# Editing an antibody against an Aeromonas VCBS domain

The surface this antibody covers has a loop of small residues with accessible backbone, a patch offering an aspartate and a tyrosine, and strands rich in valine and threonine. It belongs to a VCBS domain-containing protein from Aeromonas.

Target sequence: EAKFVAGAGTPSAGALGSLTITEGGAWTYNVANGDVQYLGKGETKVETFVVKSLDGTEHTVTITITGVNDGAEISGADTGAV

Starting antibody Fv: VH: QVQLVQSGAEVKKPGSSVKVSCKASGYTLTHYAMHWVRQAPGQGLEWIGYIFTKKDRTEYNQKFKDKATITADESTNTAYMELSSLRSEDTAVYYCARDARALDYWGQGTLVTVSS VL: DIQMTQSPSTLSASVGDRVTITCSASSSISYVHWYQQKPGKAPKLLIYTTSNLESGVPARFSGSGSGTEFTLTISSLQPDDFATYYCHQDVYGRSTFGQGTKVEVK

The predicted pose of the binder on its target:
Amino acid sequence: EAKFVAGAGTPSAGALGSLTITEGGAWTYNVANGDVQYLGKGETKVETFVVKSLDGTEHTVTITITGVNDGAEISGADTGAV
Amino acid sequence: QVQLVQSGAEVKKPGSSVKVSCKASGYTLTHYAMHWVRQAPGQGLEWIGYIFTKKDRTEYNQKFKDKATITADESTNTAYMELSSLRSEDTAVYYCARDARALDYWGQGTLVTVSS
Amino acid sequence: DIQMTQSPSTLSASVGDRVTITCSASSSISYVHWYQQKPGKAPKLLIYTTSNLESGVPARFSGSGSGTEFTLTISSLQPDDFATYYCHQDVYGRSTFGQGTKVEVK
Repeated sequence: EAKFVAGAGTPSAGALGSLTITEGGAWTYNVANGDVQYLGKGETKVETFVVKSLDGTEHTVTITITGVNDGAEISGADTGAV
Repeated sequence: QVQLVQSGAEVKKPGSSVKVSCKASGYTLTHYAMHWVRQAPGQGLEWIGYIFTKKDRTEYNQKFKDKATITADESTNTAYMELSSLRSEDTAVYYCARDARALDYWGQGTLVTVSS
Repeated sequence: DIQMTQSPSTLSASVGDRVTITCSASSSISYVHWYQQKPGKAPKLLIYTTSNLESGVPARFSGSGSGTEFTLTISSLQPDDFATYYCHQDVYGRSTFGQGTKVEVK
């Protein structure tokens, strides 16, 4: 049964968004819509966030953002569980 | 088309400083982190640090924390790296590189030679 | 910081050979990136996040791995592939490169 240090994950260098995780391992990714509008159709950007379980084990959540005609789209979920 | 063009080669004396520029075209510099990487003659790649101005984020390799200063000028779409207190072991090619999903575009490199 | 160790340091191969390069991390990481560098040129991105081929990179290149062990494979070596290869991790926004693997003509 893994529990996590609740709070913000540590972002990668170019991360535009943020990720928060609960003690139970549920995470949410947020990014300002205006921050990702520059991506052209089909252009991708990868952002990662490191979170820790209470036993010190590190986990990486990977977010891929893809430009679409009307802004940007996150590949996969913008919420999840570790 | 994305392009990173760096300033020309420099020959410097020990104890001096140098400022290398990296002008971005084909994209807006503030949308991506810009990394600096060096390569001493015959050696591998060594990460120096990055700047990401949109989020006011910088990080440095501990080795270079008192050696390198990375800045950017949004109005000219140009990143800079200044090296201080130059020593002969700072002789290397210095690269800038854009970070989108990895380091997807690199400048051509700037040779900095430190000799007395 | 996470140290990245590549093996071998130098690899002699012939056109048509299957080439495998290994990158080991000092602690568990989720992914690596791979770059190719030819003498006098800047590195070129080949593979990002372990297994994704960068646009324009030939399909004979592939990547795999997890935890502390990652590999770059060239399925059938071509003349254009004689170069030095680097793995790269950027966990925590702090980058580390492997020391490089030179692939040279046998």

Every structure and effect described here is predicted, and none comes from measurement. Antibody residues are labelled heavy or light and numbered sequentially along each chain. Each step edits the reference, meaning the best design so far.

## Step 1: Heavy F52

Q: Heavy F52, in CDR-H2, rests against target G14 and L16. What does F52->P do?

A: Predicted affinity is much lower. No reliable binding pose emerges, so the cause is uncertain, but proline removes the aromatic surface and may distort the loop.

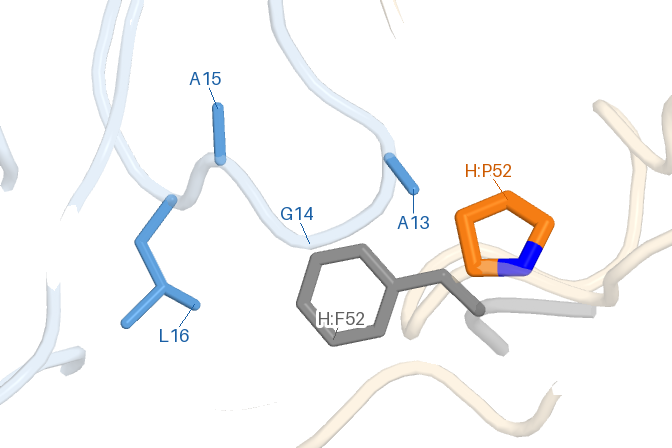
Heavy F52->P overlaid on the reference pose near target G14 and L16, with the old side chain gray, the new one orange and target residues blue. The close-ups each come from a single predicted structure, whose polar contacts are dashed; the text goes by what most predictions agree on, which may be fewer bonds.

## Step 2: Light Y92

Q: Light Y92, in CDR-L3, touches target V50 and E58 and hydrogen-bonds to the latter. How does Y92->N fare?

A: Predicted affinity is about the same, and the reference stays. Asparagine trades those contacts for one with target T10, suggesting that the E58 bond is dispensable.

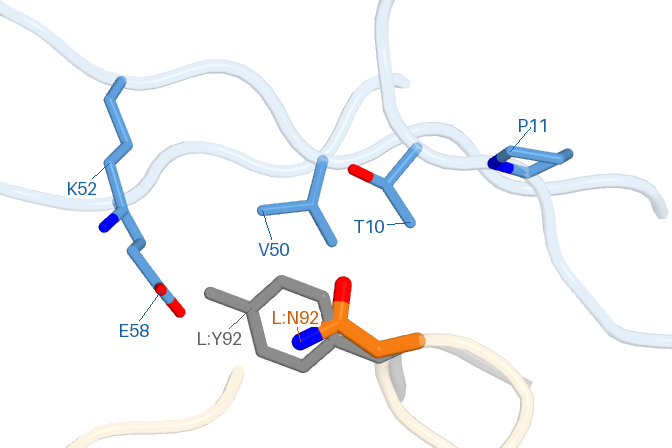
Light Y92->N near target T10, V50 and E58.

## Step 3: Heavy H31

Q: Heavy H31, in CDR-H1, lies against target Y38 and hydrogen-bonds to it through its own backbone. What follows from H31->Y?

A: Predicted affinity hardly moves, so histidine remains. Tyrosine keeps the packing without the bond, while heavy F52 gains contact with target A15. These changes may cancel out.

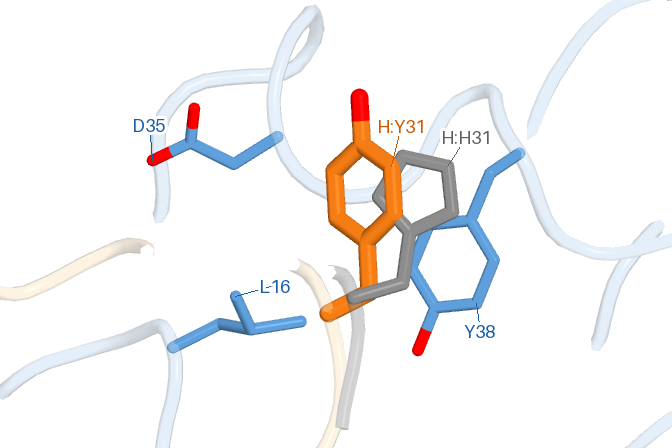
Heavy H31->Y near target Y38.

## Step 4: Heavy Y32

Q: Heavy Y32 sits against target Y38 and K45. What happens with Y32->N?

A: The variant has lower predicted affinity. Asparagine only grazes both partners, probably because it lacks the ring's reach and breadth.

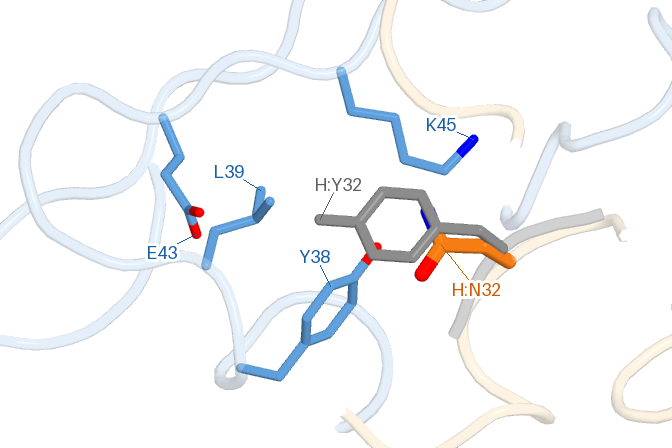
Heavy Y32->N near target Y38 and K45.

## Step 5: Heavy K55

Q: Heavy K55, in CDR-H2, touches target L16, hydrogen-bonds to its backbone and forms a salt bridge with target D35. Does K55->R matter?

A: Predicted affinity is higher, and this becomes the reference. Arginine makes the same contacts, so they alone do not explain the gain. Its broad, charged tip may serve the backbone and the aspartate together more easily.

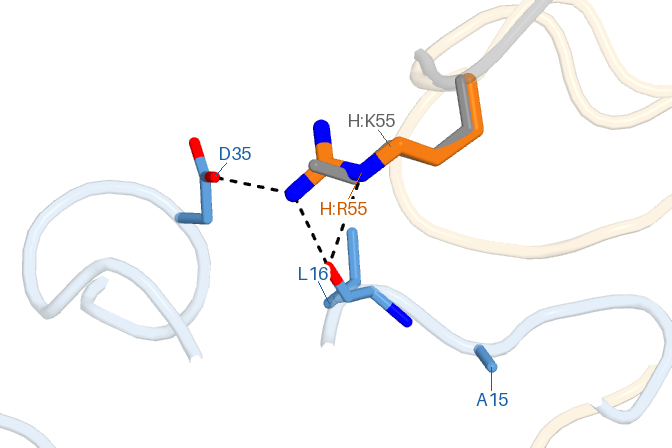
Heavy K55->R near target L16 and D35.

## Step 6: Heavy A33 and Y50, light S30

Q: Heavy A33 and Y50 both touch target A13, while light S30 hydrogen-bonds to target T60. What comes of combining heavy A33->E, heavy Y50->V and light S30->K?

A: Predicted affinity ends up far lower, and the antibody cannot be placed with confidence. A charge beside the small, nonpolar target A13 could be costly, as could losing the ring, but no edit can be singled out.

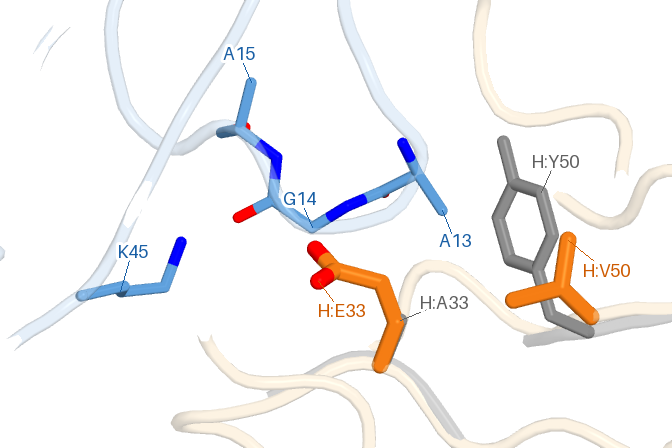
Heavy A33->E and Y50->V overlaid on the reference pose near target A13.

## Step 7: Light G93

Q: Light G93 just brushes target P11, S12 and A13. What does G93->Y bring?

A: It brings lower predicted affinity. Tyrosine reaches target T10, but light Y31 loses its hydrogen bond to target T48. The added bulk may shift the neighbouring loops.

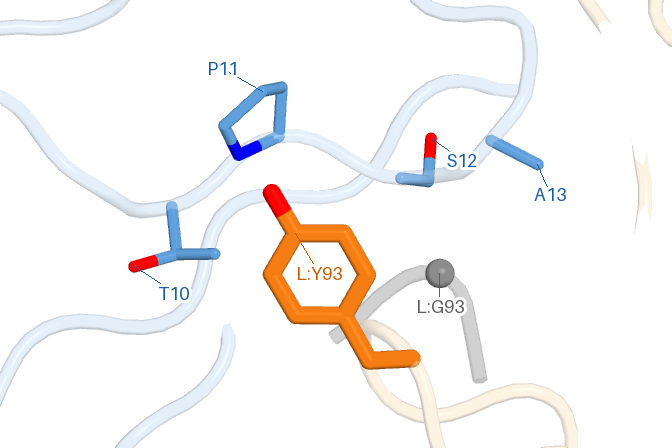
Light G93->Y near target T10 through A13.

## Step 8: Heavy Y32, light S30 and Y92

Q: Heavy Y32 contacts target Y38 and K45, light S30 bonds to target T60, and light Y92 now meets target T10, V50 and E58. How do heavy Y32->V, light S30->G and light Y92->W fare together?

A: Predicted affinity is much lower. Valine and glycine make no lasting contact, and tryptophan holds only target V50. Backbone bonds form to target K45 and P11, but heavy-chain contacts with target S12, A13 and L16 disappear. Removing the heavy Y32 ring plausibly contributes, given step 4.

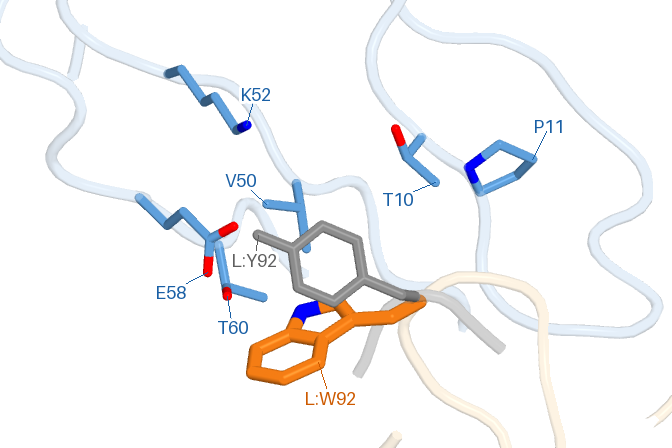
Light Y92->W near target T10, V50 and E58.

## Step 9: Heavy R57 and D99, light Y31

Q: Heavy R57 touches target P11 and bonds to the backbone of target S12, A13 and A15. Heavy D99 grazes target A13, and light Y31 bonds to target T48. What about heavy R57->K, heavy D99->P and light Y31->K?

A: Together they give lower predicted affinity. Neither new heavy residue holds the target, and light K31 touches target T48 without bonding, although heavy F52 gains target A15. The lost hydrogen bonds are a likely cost, but the edits' effects cannot be separated.

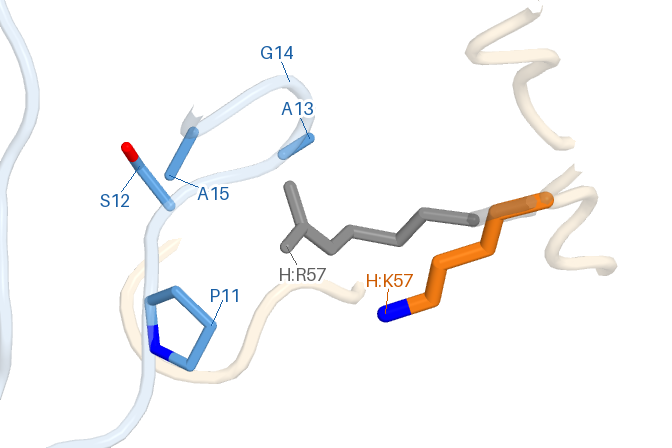
Heavy R57->K near target P11 through A15.

## Step 10: Heavy D99

Q: Heavy D99, in CDR-H3, has only a glancing contact with target A13. What does D99->I change?

A: Predicted affinity is far lower. Isoleucine still grazes target A13, but heavy A100 loses its backbone bond to target V46, heavy R101 leaves that same valine, and heavy Y32 leaves target K45. The aspartate may hold CDR-H3 in shape for its neighbours.

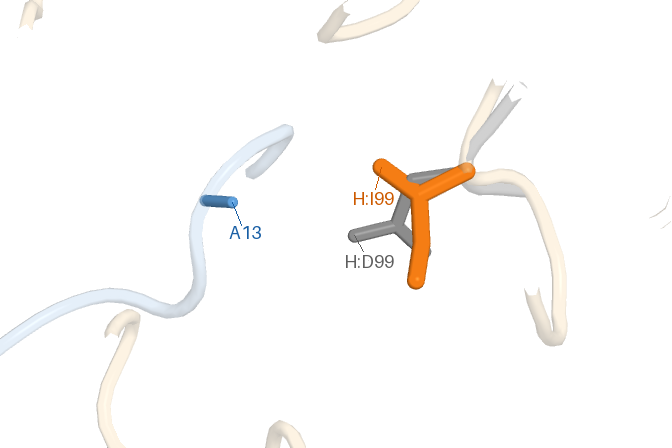
Heavy D99->I near target A13.

## Step 11: Heavy F52

Q: Heavy F52 lies against target G14 and L16. How does F52->I compare?

A: Much lower predicted affinity results, with no dependable pose. Since both proline and isoleucine fall short, this spot seems to need a flat ring and not just a hydrophobic group.

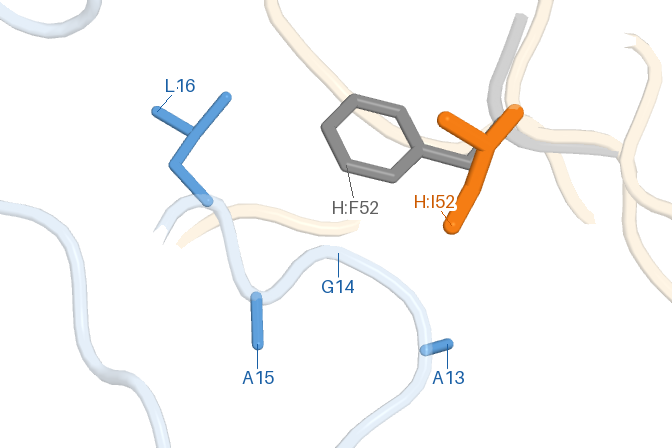
Heavy F52->I overlaid on the reference pose near target G14 and L16.

## Step 12: Heavy K54, light Y31 and Y92

Q: Heavy K54 touches target L16 and forms a salt bridge with target D35. Light Y31 and Y92 bond to target T48 and E58, respectively. What do heavy K54->H, light Y31->W and light Y92->W do?

A: They leave predicted affinity far lower. Histidine replaces the salt bridge with a hydrogen bond, both tryptophans pack without bonding, and heavy A100 loses its bond to target V46. New packing at target T60 and A15 apparently cannot compensate, though each edit's share is unknown.

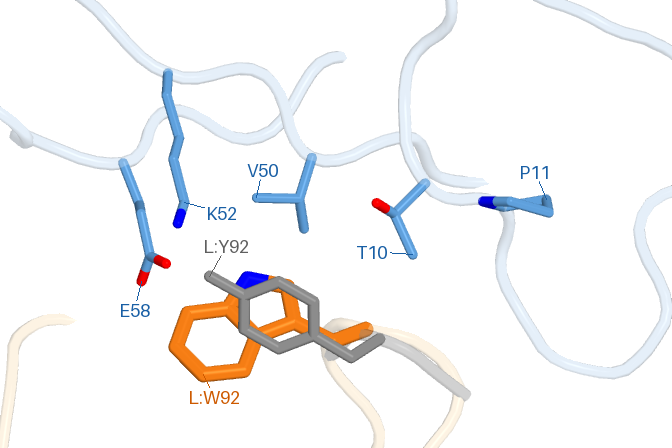
Light Y92->W near target V50 and E58.

## Step 13: Light Y92

Q: Light Y92 contacts target T10 and V50 and bonds to target E58. What happens with Y92->M?

A: Predicted affinity is higher, and methionine joins the reference. It keeps target T10 and V50 while giving up E58. A flexible, nonpolar chain may fit their methyl groups better than a rigid ring, whereas asparagine reaches only T10.

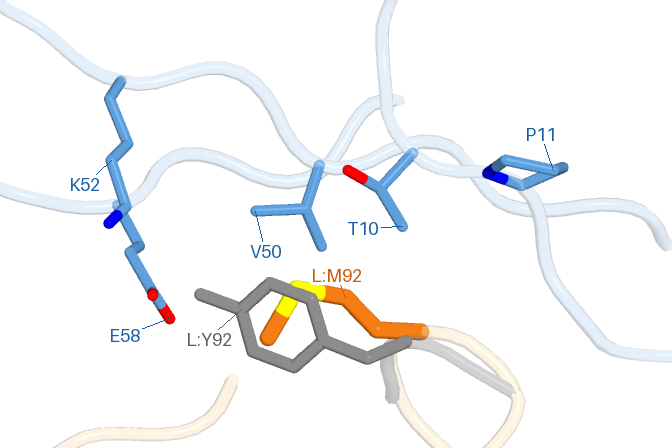
Light Y92->M near target T10, V50 and E58.

## Step 14: Light G93

Q: Light G93 skims target P11, S12 and A13. What is the effect of G93->T?

A: Predicted affinity comes out lower. Threonine finds no stable partner, and contacts vanish between heavy K54 and target D35 (packing), heavy R101 and target T44, and light S30 and target T60 (both hydrogen bonds). With step 7, this suggests the loop relies on glycine's small size or backbone freedom.

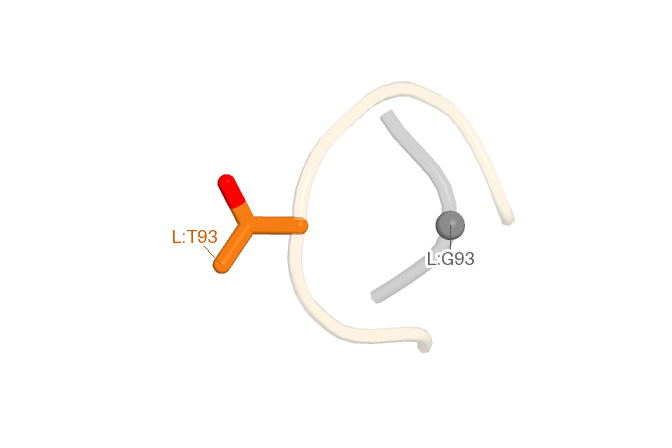
Light G93->T, with the reference overlaid on the new pose and no target residue close enough to draw.

## Step 15: Heavy M34, light I29 and V91

Q: Heavy M34 and light I29 make no persistent target contact, and light V91 scarcely reaches target V50 and T60. What follows from heavy M34->I, light I29->V and light V91->L?

A: The trio has higher predicted affinity and enters the reference. The longer leucine settles against target V50, while the other two remain out of contact. That packing may explain the gain, but changes within the antibody could also contribute.

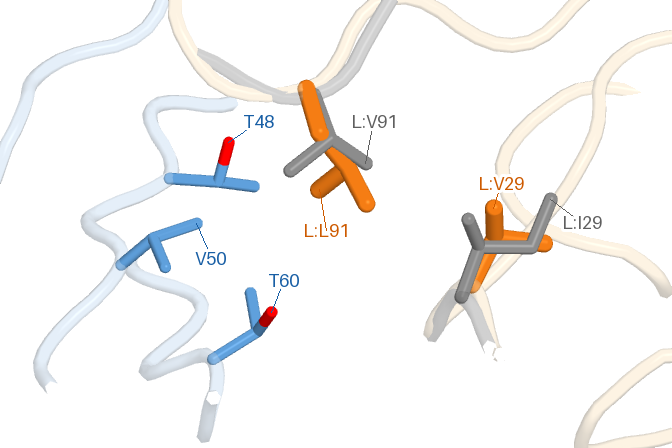
Light V91->L and I29->V with target T48, V50 and T60.

## Step 16: Heavy T53

Q: Heavy T53, in CDR-H2, has no regular contact with the target. Does T53->P make a difference?

A: Predicted affinity is essentially unchanged, so the reference stands. Proline makes no lasting contact either, and the loop appears to tolerate it.

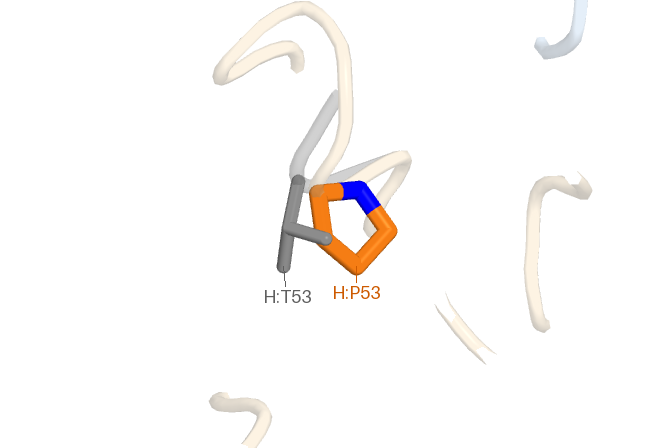
Heavy T53->P, with no target residue close enough to draw.

## What this target wants

The best design comes from step 15 and carries heavy M34->I and K55->R with light I29->V, V91->L and Y92->M. Its predicted affinity is far higher than the starting design's, and its interface is modelled with confidence.

Final sequence: VH: QVQLVQSGAEVKKPGSSVKVSCKASGYTLTHYAIHWVRQAPGQGLEWIGYIFTKRDRTEYNQKFKDKATITADESTNTAYMELSSLRSEDTAVYYCARDARALDYWGQGTLVTVSS VL: DIQMTQSPSTLSASVGDRVTITCSASSSVSYVHWYQQKPGKAPKLLIYTTSNLESGVPARFSGSGSGTEFTLTISSLQPDDFATYYCHQDLMGRSTFGQGTKVEVK

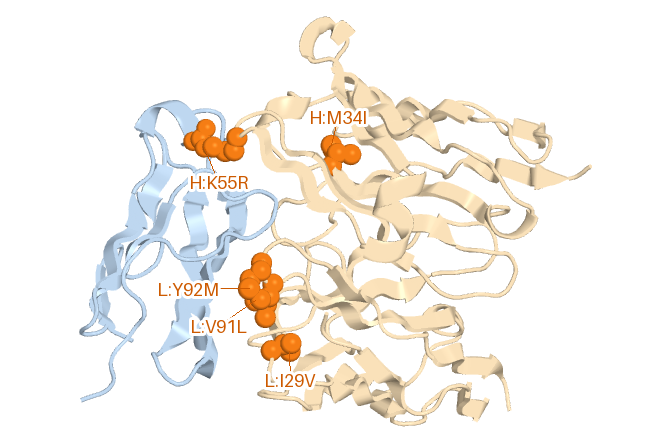
The final complex, with the target pale blue, the antibody pale orange and side chains that differ from the start as orange spheres.

Along the target's P11 to L16 loop, the predictions favor an aromatic ring at heavy 52, with heavy R57 bonding to the backbone and heavy A33 and Y50 against target A13. Target D35 suits positive charges at heavy 54 and 55, preferably arginine at 55, while target Y38 and K45 suit tyrosine at heavy 32.

On the strands, the favored design places nonpolar light L91 and M92 against target V50. It also keeps hydrogen bonds from heavy A100, light Y31 and light S30 to target V46, T48 and T60, respectively.

The predictions argue against removing the rings at heavy 32 and 52, enlarging light G93 or making heavy D99 hydrophobic. Those last two hardly meet the target, yet seem to position the residues that do.